How does a small protein hold on to a surface where greasy side chains sit among charges and exposed backbone? It has to cover the nonpolar parts without leaving the polar ones stranded away from water. That was the problem at this site on hydroxymyristoyl-ACP dehydratase from Bacteroidota.

Our target had this sequence: MLLNNFFKISKQQQEGDHTVFTIELIVNHPIYTGHFPERPIVPGVCSIEIIKECTAVVMQSPLQFIALEQSKFFNPIEPLQHKKLKVSIKIKALNKVEYLLTGDIKDTQTTFVSIKSKIKTKI

The starting minibinder, 93 residues long, had this one: DERRFRRFVRGFSALAYVKARDQGYSKKEALAIMKRLRKVKTKEEFLKLYKKKEKGKPSKIGRVIEAIIEDFGLTLDELMNVEFDISEDYLDQ

Computed backbone of the complex, before any changes:
């Protein structure tokens, strides 16, 4: 679990139909020793996991992807330059256990990651 | 594509470190798992690590790989086909 190990949530706000998290990356994490020496970059799969873990907070339940219909990685997340990030989560129920997720990671100037996925709760 | 696979494995190795720590492995053991995965160059090599048996049981690294895949809920092929690590494509400067 990356939460409280790789990143921390400092704020959570409801903004219309979106839940927006303010997160801080833990810049001295062992992951960065090989990704990349002298230039830490958040691995793309870790970005998806951040969105997944923030979504689980919104849903108050563990979840799984059913399908990852879209994933776009626009810009590298550099924790030394991108200290605080916004994770935006929008969830639309399809039925009692299946949902459509739209998630992104951005700051005031840059969008880094965007995903659209069908998800389910693990209950 | 071998480049896409290597990008996948580099990012996946990061999750493997954290998953290993969650499963109670020491920092030294988790680092060894991460470093071993970073050296993987082909899908065939990855599958060998994933499916490796030790005394008829899944290996440490195989258990960590399985746990990550199960947590996502996607198949391994689905995970590998996600366009991970476009961030590495922006490192051409």
């Amino acid at each position: 679990m990356l939460l409280n190990n790789f990143f921390k949530i400092s704020k959570q706000q409801q903004e219309g139909d979106h839940t927006v998290f303010t997160i801080e990356l833990i810049v001295n994490h062992p992951i960065y020793t090989g990704h990349f020496p002298e230039r830490p970059i958040v691995p793309g799969v870790c970005s998806i996991e951040i969105i997944k873990e923030c979504t689980a907070v919104v849903m108050q339940s563990p979840l799984q992807f059913i399908a990852l219909e879209q994933s776009k990685f626009f810009n590298p997340i550099e924790p030394l330059q991108h200290k605080k990030l916004k994770v935006s989560i929008k969830i639309k129920a399809l039925n009692k256990v299946e949902y459509l997720l739209t998630g992104d990671i951005k700051d005031t100037q840059t969008t880094f990651v965007s995903i659209k996925s069908k998800i389910k709760t693990k209950i | 594509d071998e480049r896409r696979f290597r990008r996948f494995v580099r990012g996946f190795s990061a999750l493997a470190y954290v998953k290993a720590r969650d499963q109670g492995y020491s920092k030294k053991e988790a680092l060894a798992i991460m470093k071993r995965l970073r050296k993987v160059k082909t899908k065939e090599e990855f599958l060998k690590l994933y499916k490796k048996k030790e005394k008829g049981k899944p290996s440490k690294i195989g258990r960590v790989i399985e746990a990550i895949i199960e947590d996502f809920g996607l198949t391994l092929d689905e995970l590998m086909n996600v366009e991970f690590d476009i961030s590495e494509d922006y490192l051409d400067q």

Every structure and binding effect here was computed, so take them as plausible guesses, not measurements. Each mutant was compared with the best design so far, which I'll call the template.

## Mutant 1: E70Q/F72M/L74F

In the starting binder, Glu70 hydrogen-bonded through its backbone to target Gln64, while Phe72 and Leu74 rested on target Phe65. Introducing E70Q/F72M/L74F lowered the predicted affinity, so the template stayed. Met72 kept a backbone bond to Phe65 but lost the packing, and Phe74 traded target Ala67 for Leu68. The fit around Phe65 may have suffered.

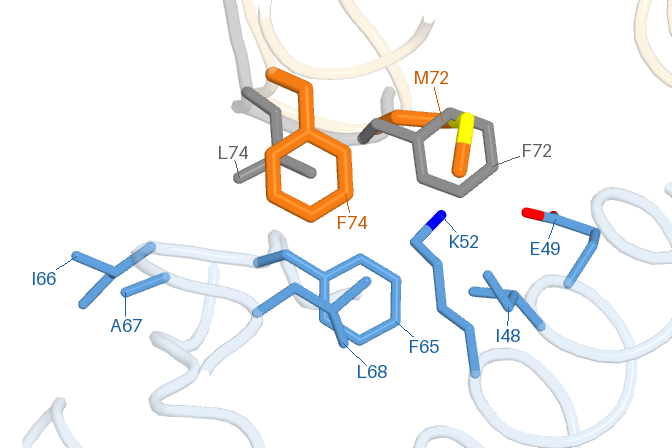
F72M and L74F near target Phe65, Ala67 and Leu68, with old side chains gray, new ones orange and target residues blue. Dashes in these pictures mark polar contacts in a single prediction; the text goes by what most predictions agree on, which may be fewer bonds.

## Mutant 2: R38Y/E70K

Binder Arg38, on helix 2, bonded to the backbone of target Ile31, and Glu70 to Gln64. With R38Y/E70K, the modelled affinity fell, and the pair was dropped. Tyr38 bonded to the backbone of target Gly34 instead, and Lys70 preserved its backbone bond. These contacts offered no clear explanation.

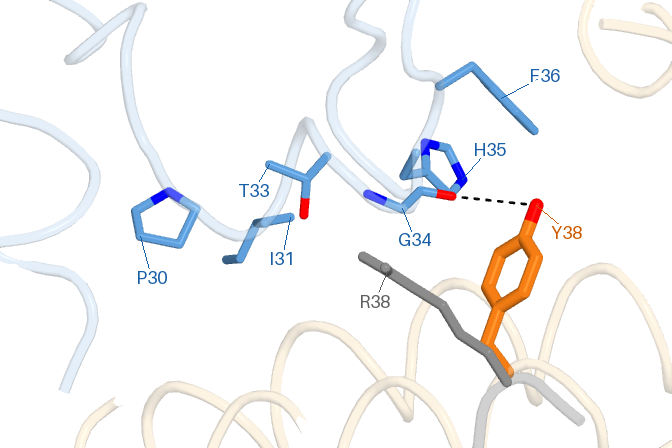
R38Y beside target Ile31, Thr33 and Gly34.

## Mutant 3: L74Y/F84W/D85Y

Among the binder's loop residues, Leu74 touched target Phe65 and Ala67, Phe84 covered Gly44, Val45 and Phe73, and Asp85 had no regular partner. Once L74Y/F84W/D85Y was made, binding was predicted to be severely compromised. This discarded mutant could not be placed reliably on the target, so crowding by three larger side chains is only a guess.

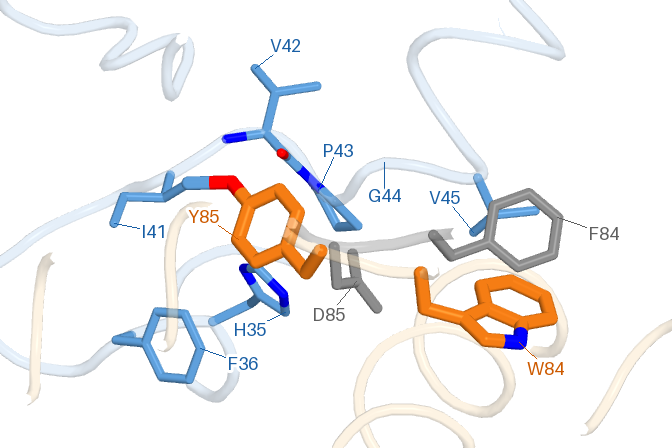
F84W and D85Y near target Ile41, Pro43, Gly44 and Val45.

## Mutant 4: Y17I/E83A/F84Y

Binder Tyr17 lay against target His29 and Pro30, Glu83 grazed Ser71 and Phe73, and Phe84 covered the patch around Val45. Introducing Y17I/E83A/F84Y reduced the computed affinity, and the template stood. Neither Ile17 nor Tyr84 held a lasting contact, so lost aromatic packing was a plausible cause.

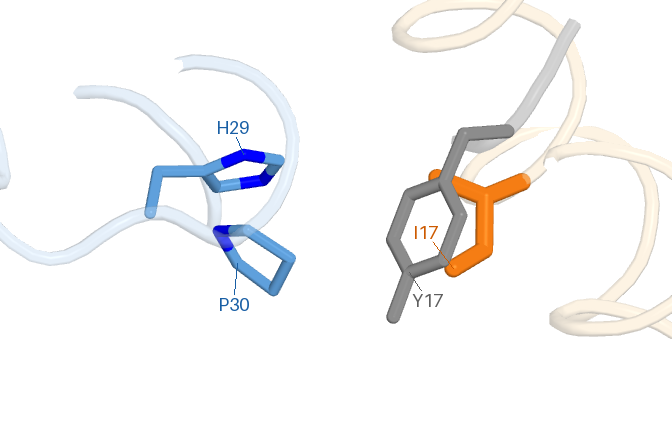
Y17I with target His29 and Pro30.

## Mutant 5: V18S/F72M

Binder Val18 sat on target Met1 and Leu2, and Phe72 on Phe65. With V18S/F72M, the predicted affinity rose, giving us a new template. Ser18 hydrogen-bonded to target Asn5, while Met72 lay against Lys52 and Phe65. The whole binder shifted, bringing its Phe8, Arg10 and Met34 onto target Val45, Ile31 and Pro30, respectively. Remember that Met72 was also in the first mutant, so any benefit from it probably depended on the accompanying mutations.

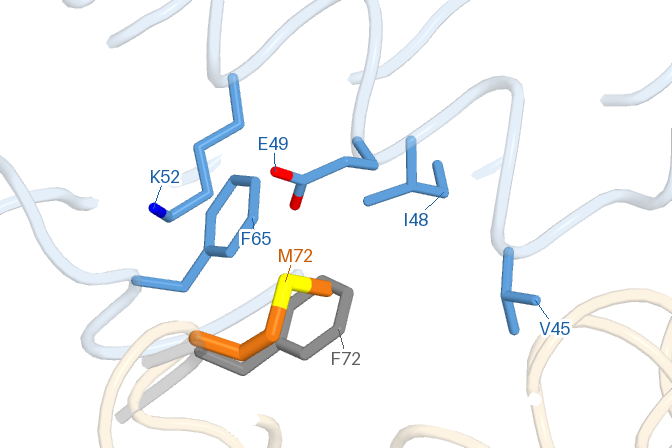
F72M among target Glu49, Lys52 and Phe65.

## Mutant 6: V82T/E83T

In this new pose, binder Val82 nestled against target Gly44, Val45, Ile48 and Phe73, and Glu83 bonded to the backbone of the first two. Making V82T/E83T was expected to weaken binding, and we left it behind. Thr82 touched only target Leu68 and Thr83 found no stable partner, suggesting that the patch had been uncovered.

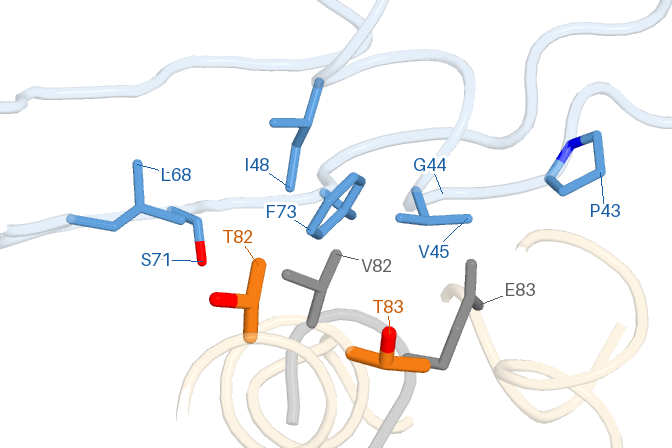
V82T and E83T near target Gly44, Val45, Leu68 and Phe73.

## Mutant 7: R38N/V82M

Binder Arg38 now bonded to the backbone of target Thr33, while Val82 occupied the patch we just saw. Introducing R38N/V82M lowered the predicted affinity sharply, leaving the template in place. Asn38 merely brushed target Ile31, Met82 lay on Ile48 and Leu68, and binder Glu83 lost its bond to Val45. Perhaps the longer methionine displaced its neighbour, though the two mutations weren't separated.

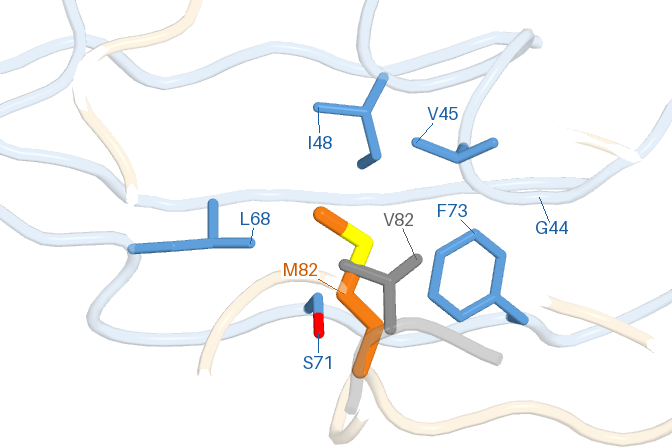
V82M beside target Val45, Ile48 and Leu68.

## Mutant 8: K53R/M72Y/V82A

Binder Lys53 had no consistent target contact, Met72 leaned on Lys52 and Phe65, and Val82 still filled its patch. With K53R/M72Y/V82A, the computed affinity dropped, so none was kept. Tyr72 added a hydrogen bond to target Glu49, but Ala82 only skimmed the surface. The lost packing may have outweighed the new bond.

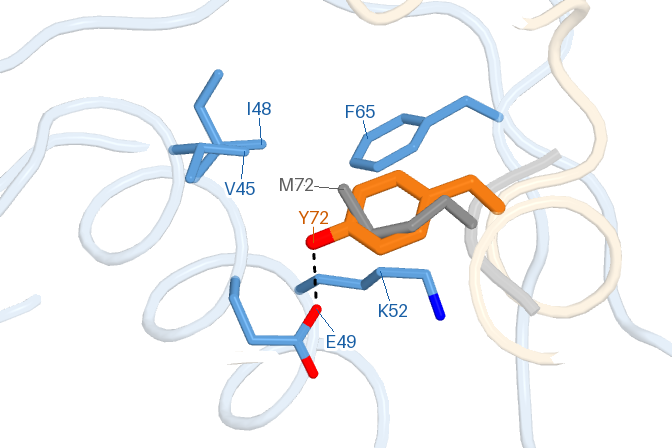
M72Y with target Glu49, Lys52 and Phe65.

## Mutant 9: D22E/R38L

Binder Asp22 and Arg38 bonded to the target backbone at Met1 and Thr33, respectively. When D22E/R38L was made, predicted binding was essentially untouched, and we kept the template. Glu22 did what aspartate had done, while Leu38 let go of the target. Apparently the arginine's bond was dispensable, or its loss was offset elsewhere.

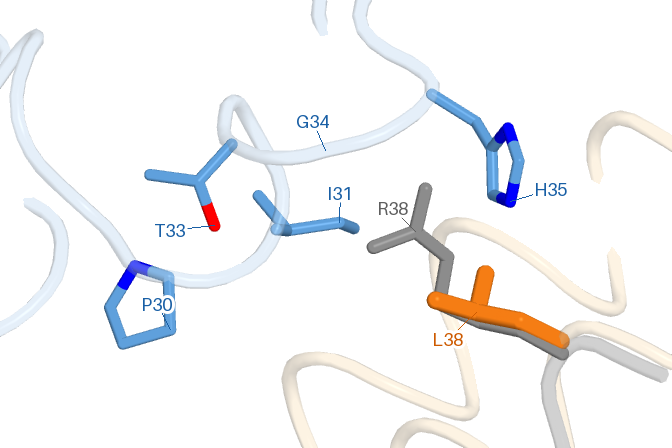
R38L near target Ile31, Thr33 and Gly34.

## Mutant 10: R7H/E83V/I86V

Binder Arg7 just reached target Pro43, Glu83 bonded to Gly44 and Val45, and Ile86 touched Phe73. Introducing R7H/E83V/I86V raised the modelled affinity, and this became the template.

Notice how the jobs were redistributed. His7 settled on Pro43 and bonded to the Gly44 backbone. Val83 covered Gly44, Val45 and Phe73, and Val86 stayed on Phe73. Binder Val82 left Gly44 and Val45, gaining Leu68 and a backbone bond to Ser71. Together, the mutations probably supplied nonpolar cover while still giving Gly44 a polar partner.

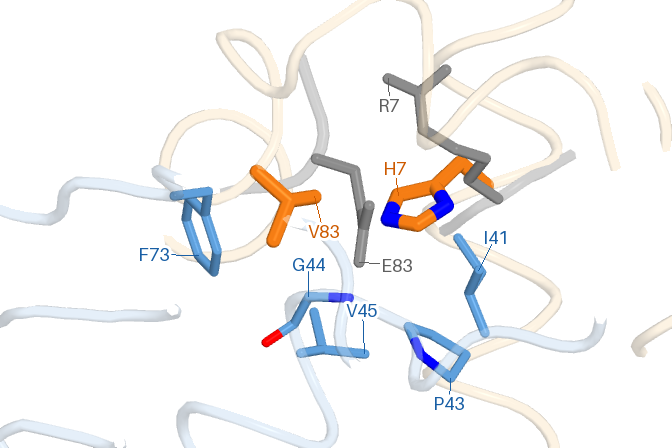
R7H and E83V around target Pro43, Gly44, Val45 and Phe73.

## Mutant 11: G11N/Y17F

On binder helix 1, Gly11 lightly touched target Pro43, Val45 and Cys46, and Tyr17 rested on Asn5 and Pro30. With G11N/Y17F, the predicted affinity fell steeply, and the mutant was set aside. Asn11 bonded to the backbone of target Gly44 and Val45, and Phe17 met His29, Pro30 and Ile31. But the pose moved, and binder His7 and Phe8 lost their contacts. There was probably too little room for asparagine at position 11.

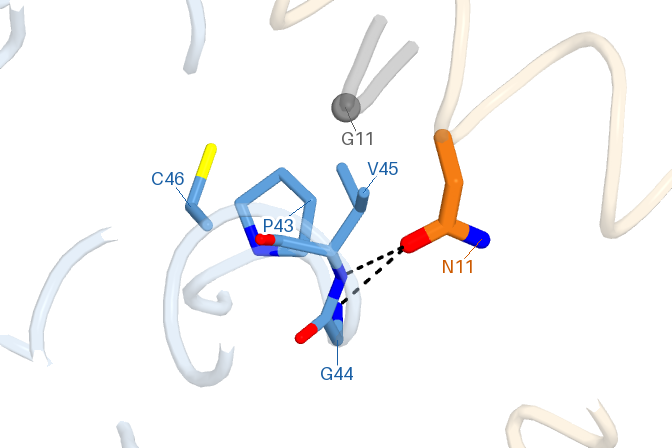
G11N facing target Pro43, Gly44, Val45 and Cys46.

## Mutant 12: V82A

Binder Val82 now contacted target Ile48, Leu68 and Phe73, and its backbone bonded to Ser71. Making V82A alone was predicted to improve binding, so it joined the template. Ala82 kept only the backbone bond, and the contacts don't explain the gain. This mutation had also appeared in the unsuccessful eighth mutant. Perhaps a small residue suited the position once Val83 covered the patch.

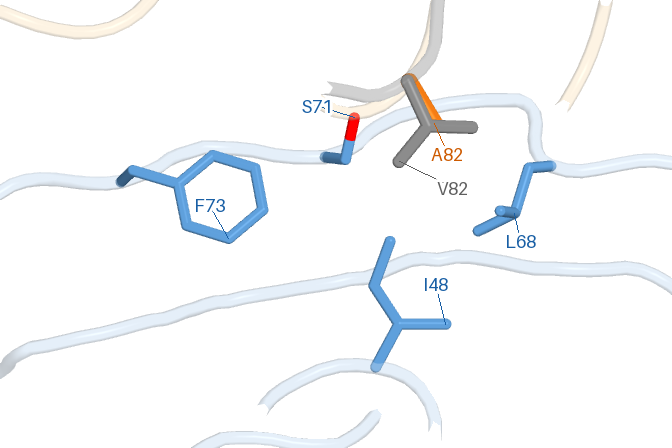
V82A with target Ile48, Leu68, Ser71 and Phe73.

## Mutant 13: R10I/K27E/D85N

Binder Arg10 touched target Ile31 and Pro43 and bonded to the Ile31 backbone, while Lys27 and Asp85 had no lasting partners. Introducing R10I/K27E/D85N kept the computed affinity about level, and the template remained. Ile10 retained only the Ile31 packing, but Asn85 bonded to the backbone of target Ser71, possibly balancing the loss.

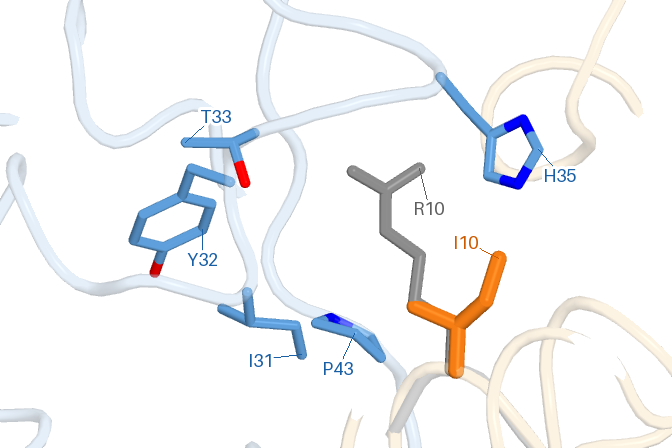
R10I near target Ile31 and Pro43.

## Mutant 14: L74N

Binder Leu74 lay across target Phe65 and Leu68. With L74N, the expected affinity plunged, so leucine stayed. Asn74 still touched Phe65 but no longer Leu68. Here we can blame a single mutation: an amide likely paid to shed its water and got little back from these greasy neighbours.

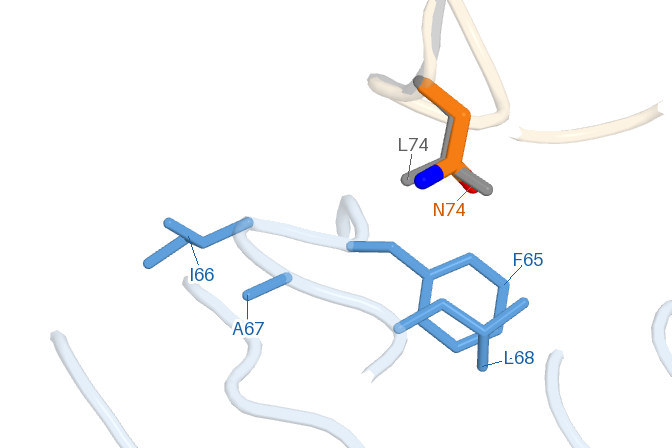
L74N beside target Phe65 and Leu68.

## Mutant 15: S13A/K19A

Neither Ser13 nor Lys19 of the binder steadily engaged the target. When S13A/K19A was made, modelled binding weakened, and it wasn't retained. Ala13 brushed target Ile31 and Ala19 reached Met1. However, binder Asp22 lost its bond to Met1, and binder Asp71 approached target Glu49. The missing bond and the repulsion between acids may both have contributed.

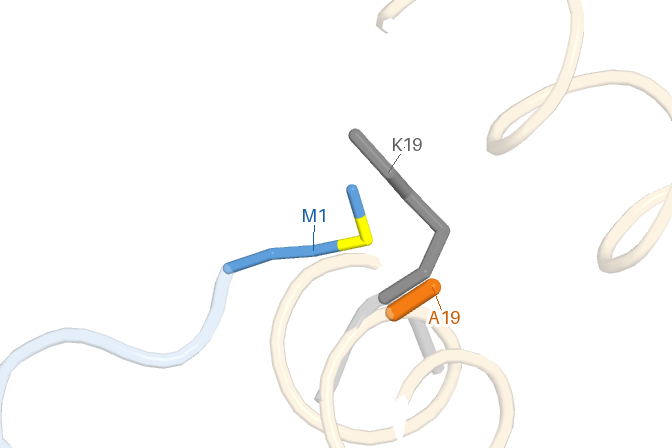
K19A next to target Met1.

## Mutant 16: G73R

Binder Gly73 made only glancing contact with target Gln64 and Phe65. Introducing G73R lowered the predicted affinity, so glycine remained. Arg73 pressed against target Gln64 and Lys120, and binder Asp71 lost its backbone bond to Lys52. Putting a positive charge beside Lys120 was a likely cost.

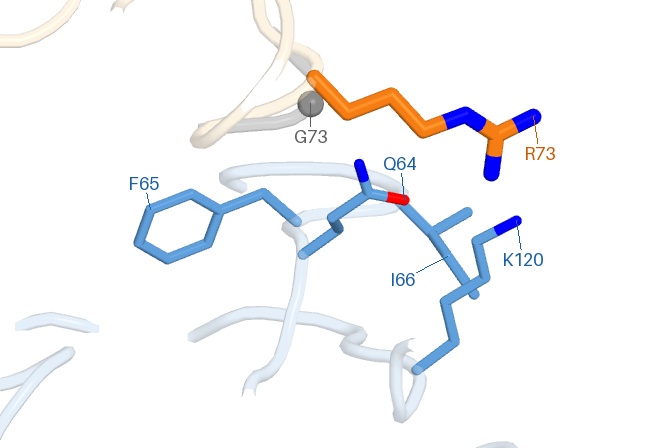
G73R with target Gln64, Phe65 and Lys120.

## Mutant 17: E66N

Binder Glu66, on helix 4, had no persistent contact with the target. With E66N, the computed affinity stayed about where it was, and the template was unchanged. Asn66 found no partner either, presumably because it lay outside the interface.

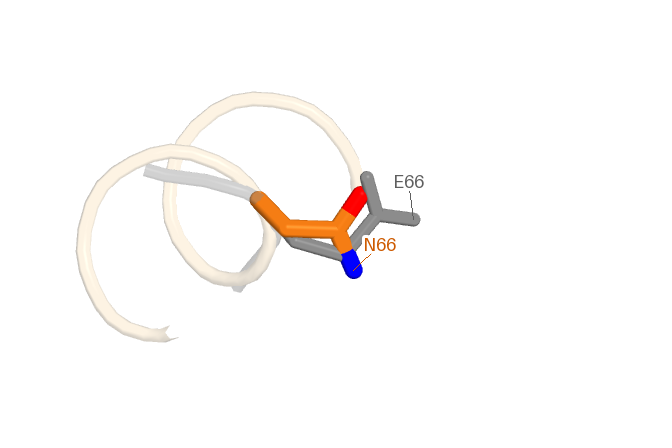
E66N, with no target residue near enough to draw.

## What the target asked for

The best design was mutant 12, carrying R7H/V18S/F72M/V82A/E83V/I86V. It was predicted to bind far better than the start, with a confidently modelled interface.

Here is its sequence: DERRFRHFVRGFSALAYSKARDQGYSKKEALAIMKRLRKVKTKEEFLKLYKKKEKGKPSKIGRVIEAIIEDMGLTLDELMNAVFDVSEDYLDQ

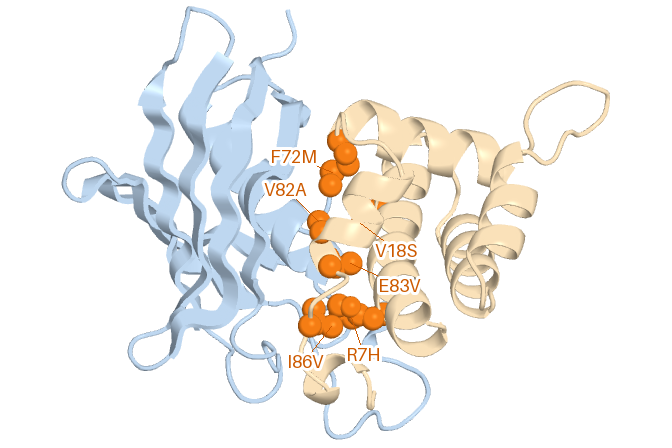
The final complex, with the target pale blue, the binder pale orange and side chains that differ from the start as orange spheres.

So what should you take home? The predictions favored moderately sized nonpolar side chains on two target patches: binder Met72 and Leu74 around Phe65, and Phe8, Val83 and Val86 around Val45 and Phe73, with a small Ala82 beside Val83. Binder Leu15 on Leu2 and Val45, and Tyr90 on Ile41 and Pro76, extended that cover. They also favored hydrogen bonds alongside the packing, from His7 to target Gly44, Ser18 to Asn5 and Asp22 to Met1, and from the binder's backbone at positions 70 to 72 and 82.

The predictions argued most clearly against polar asparagine at binder position 74, and also against arginine near target Lys120. More tentatively, since those mutations came in groups, they discouraged aromatic rings at 74, methionine at 82 and enlarging Gly11.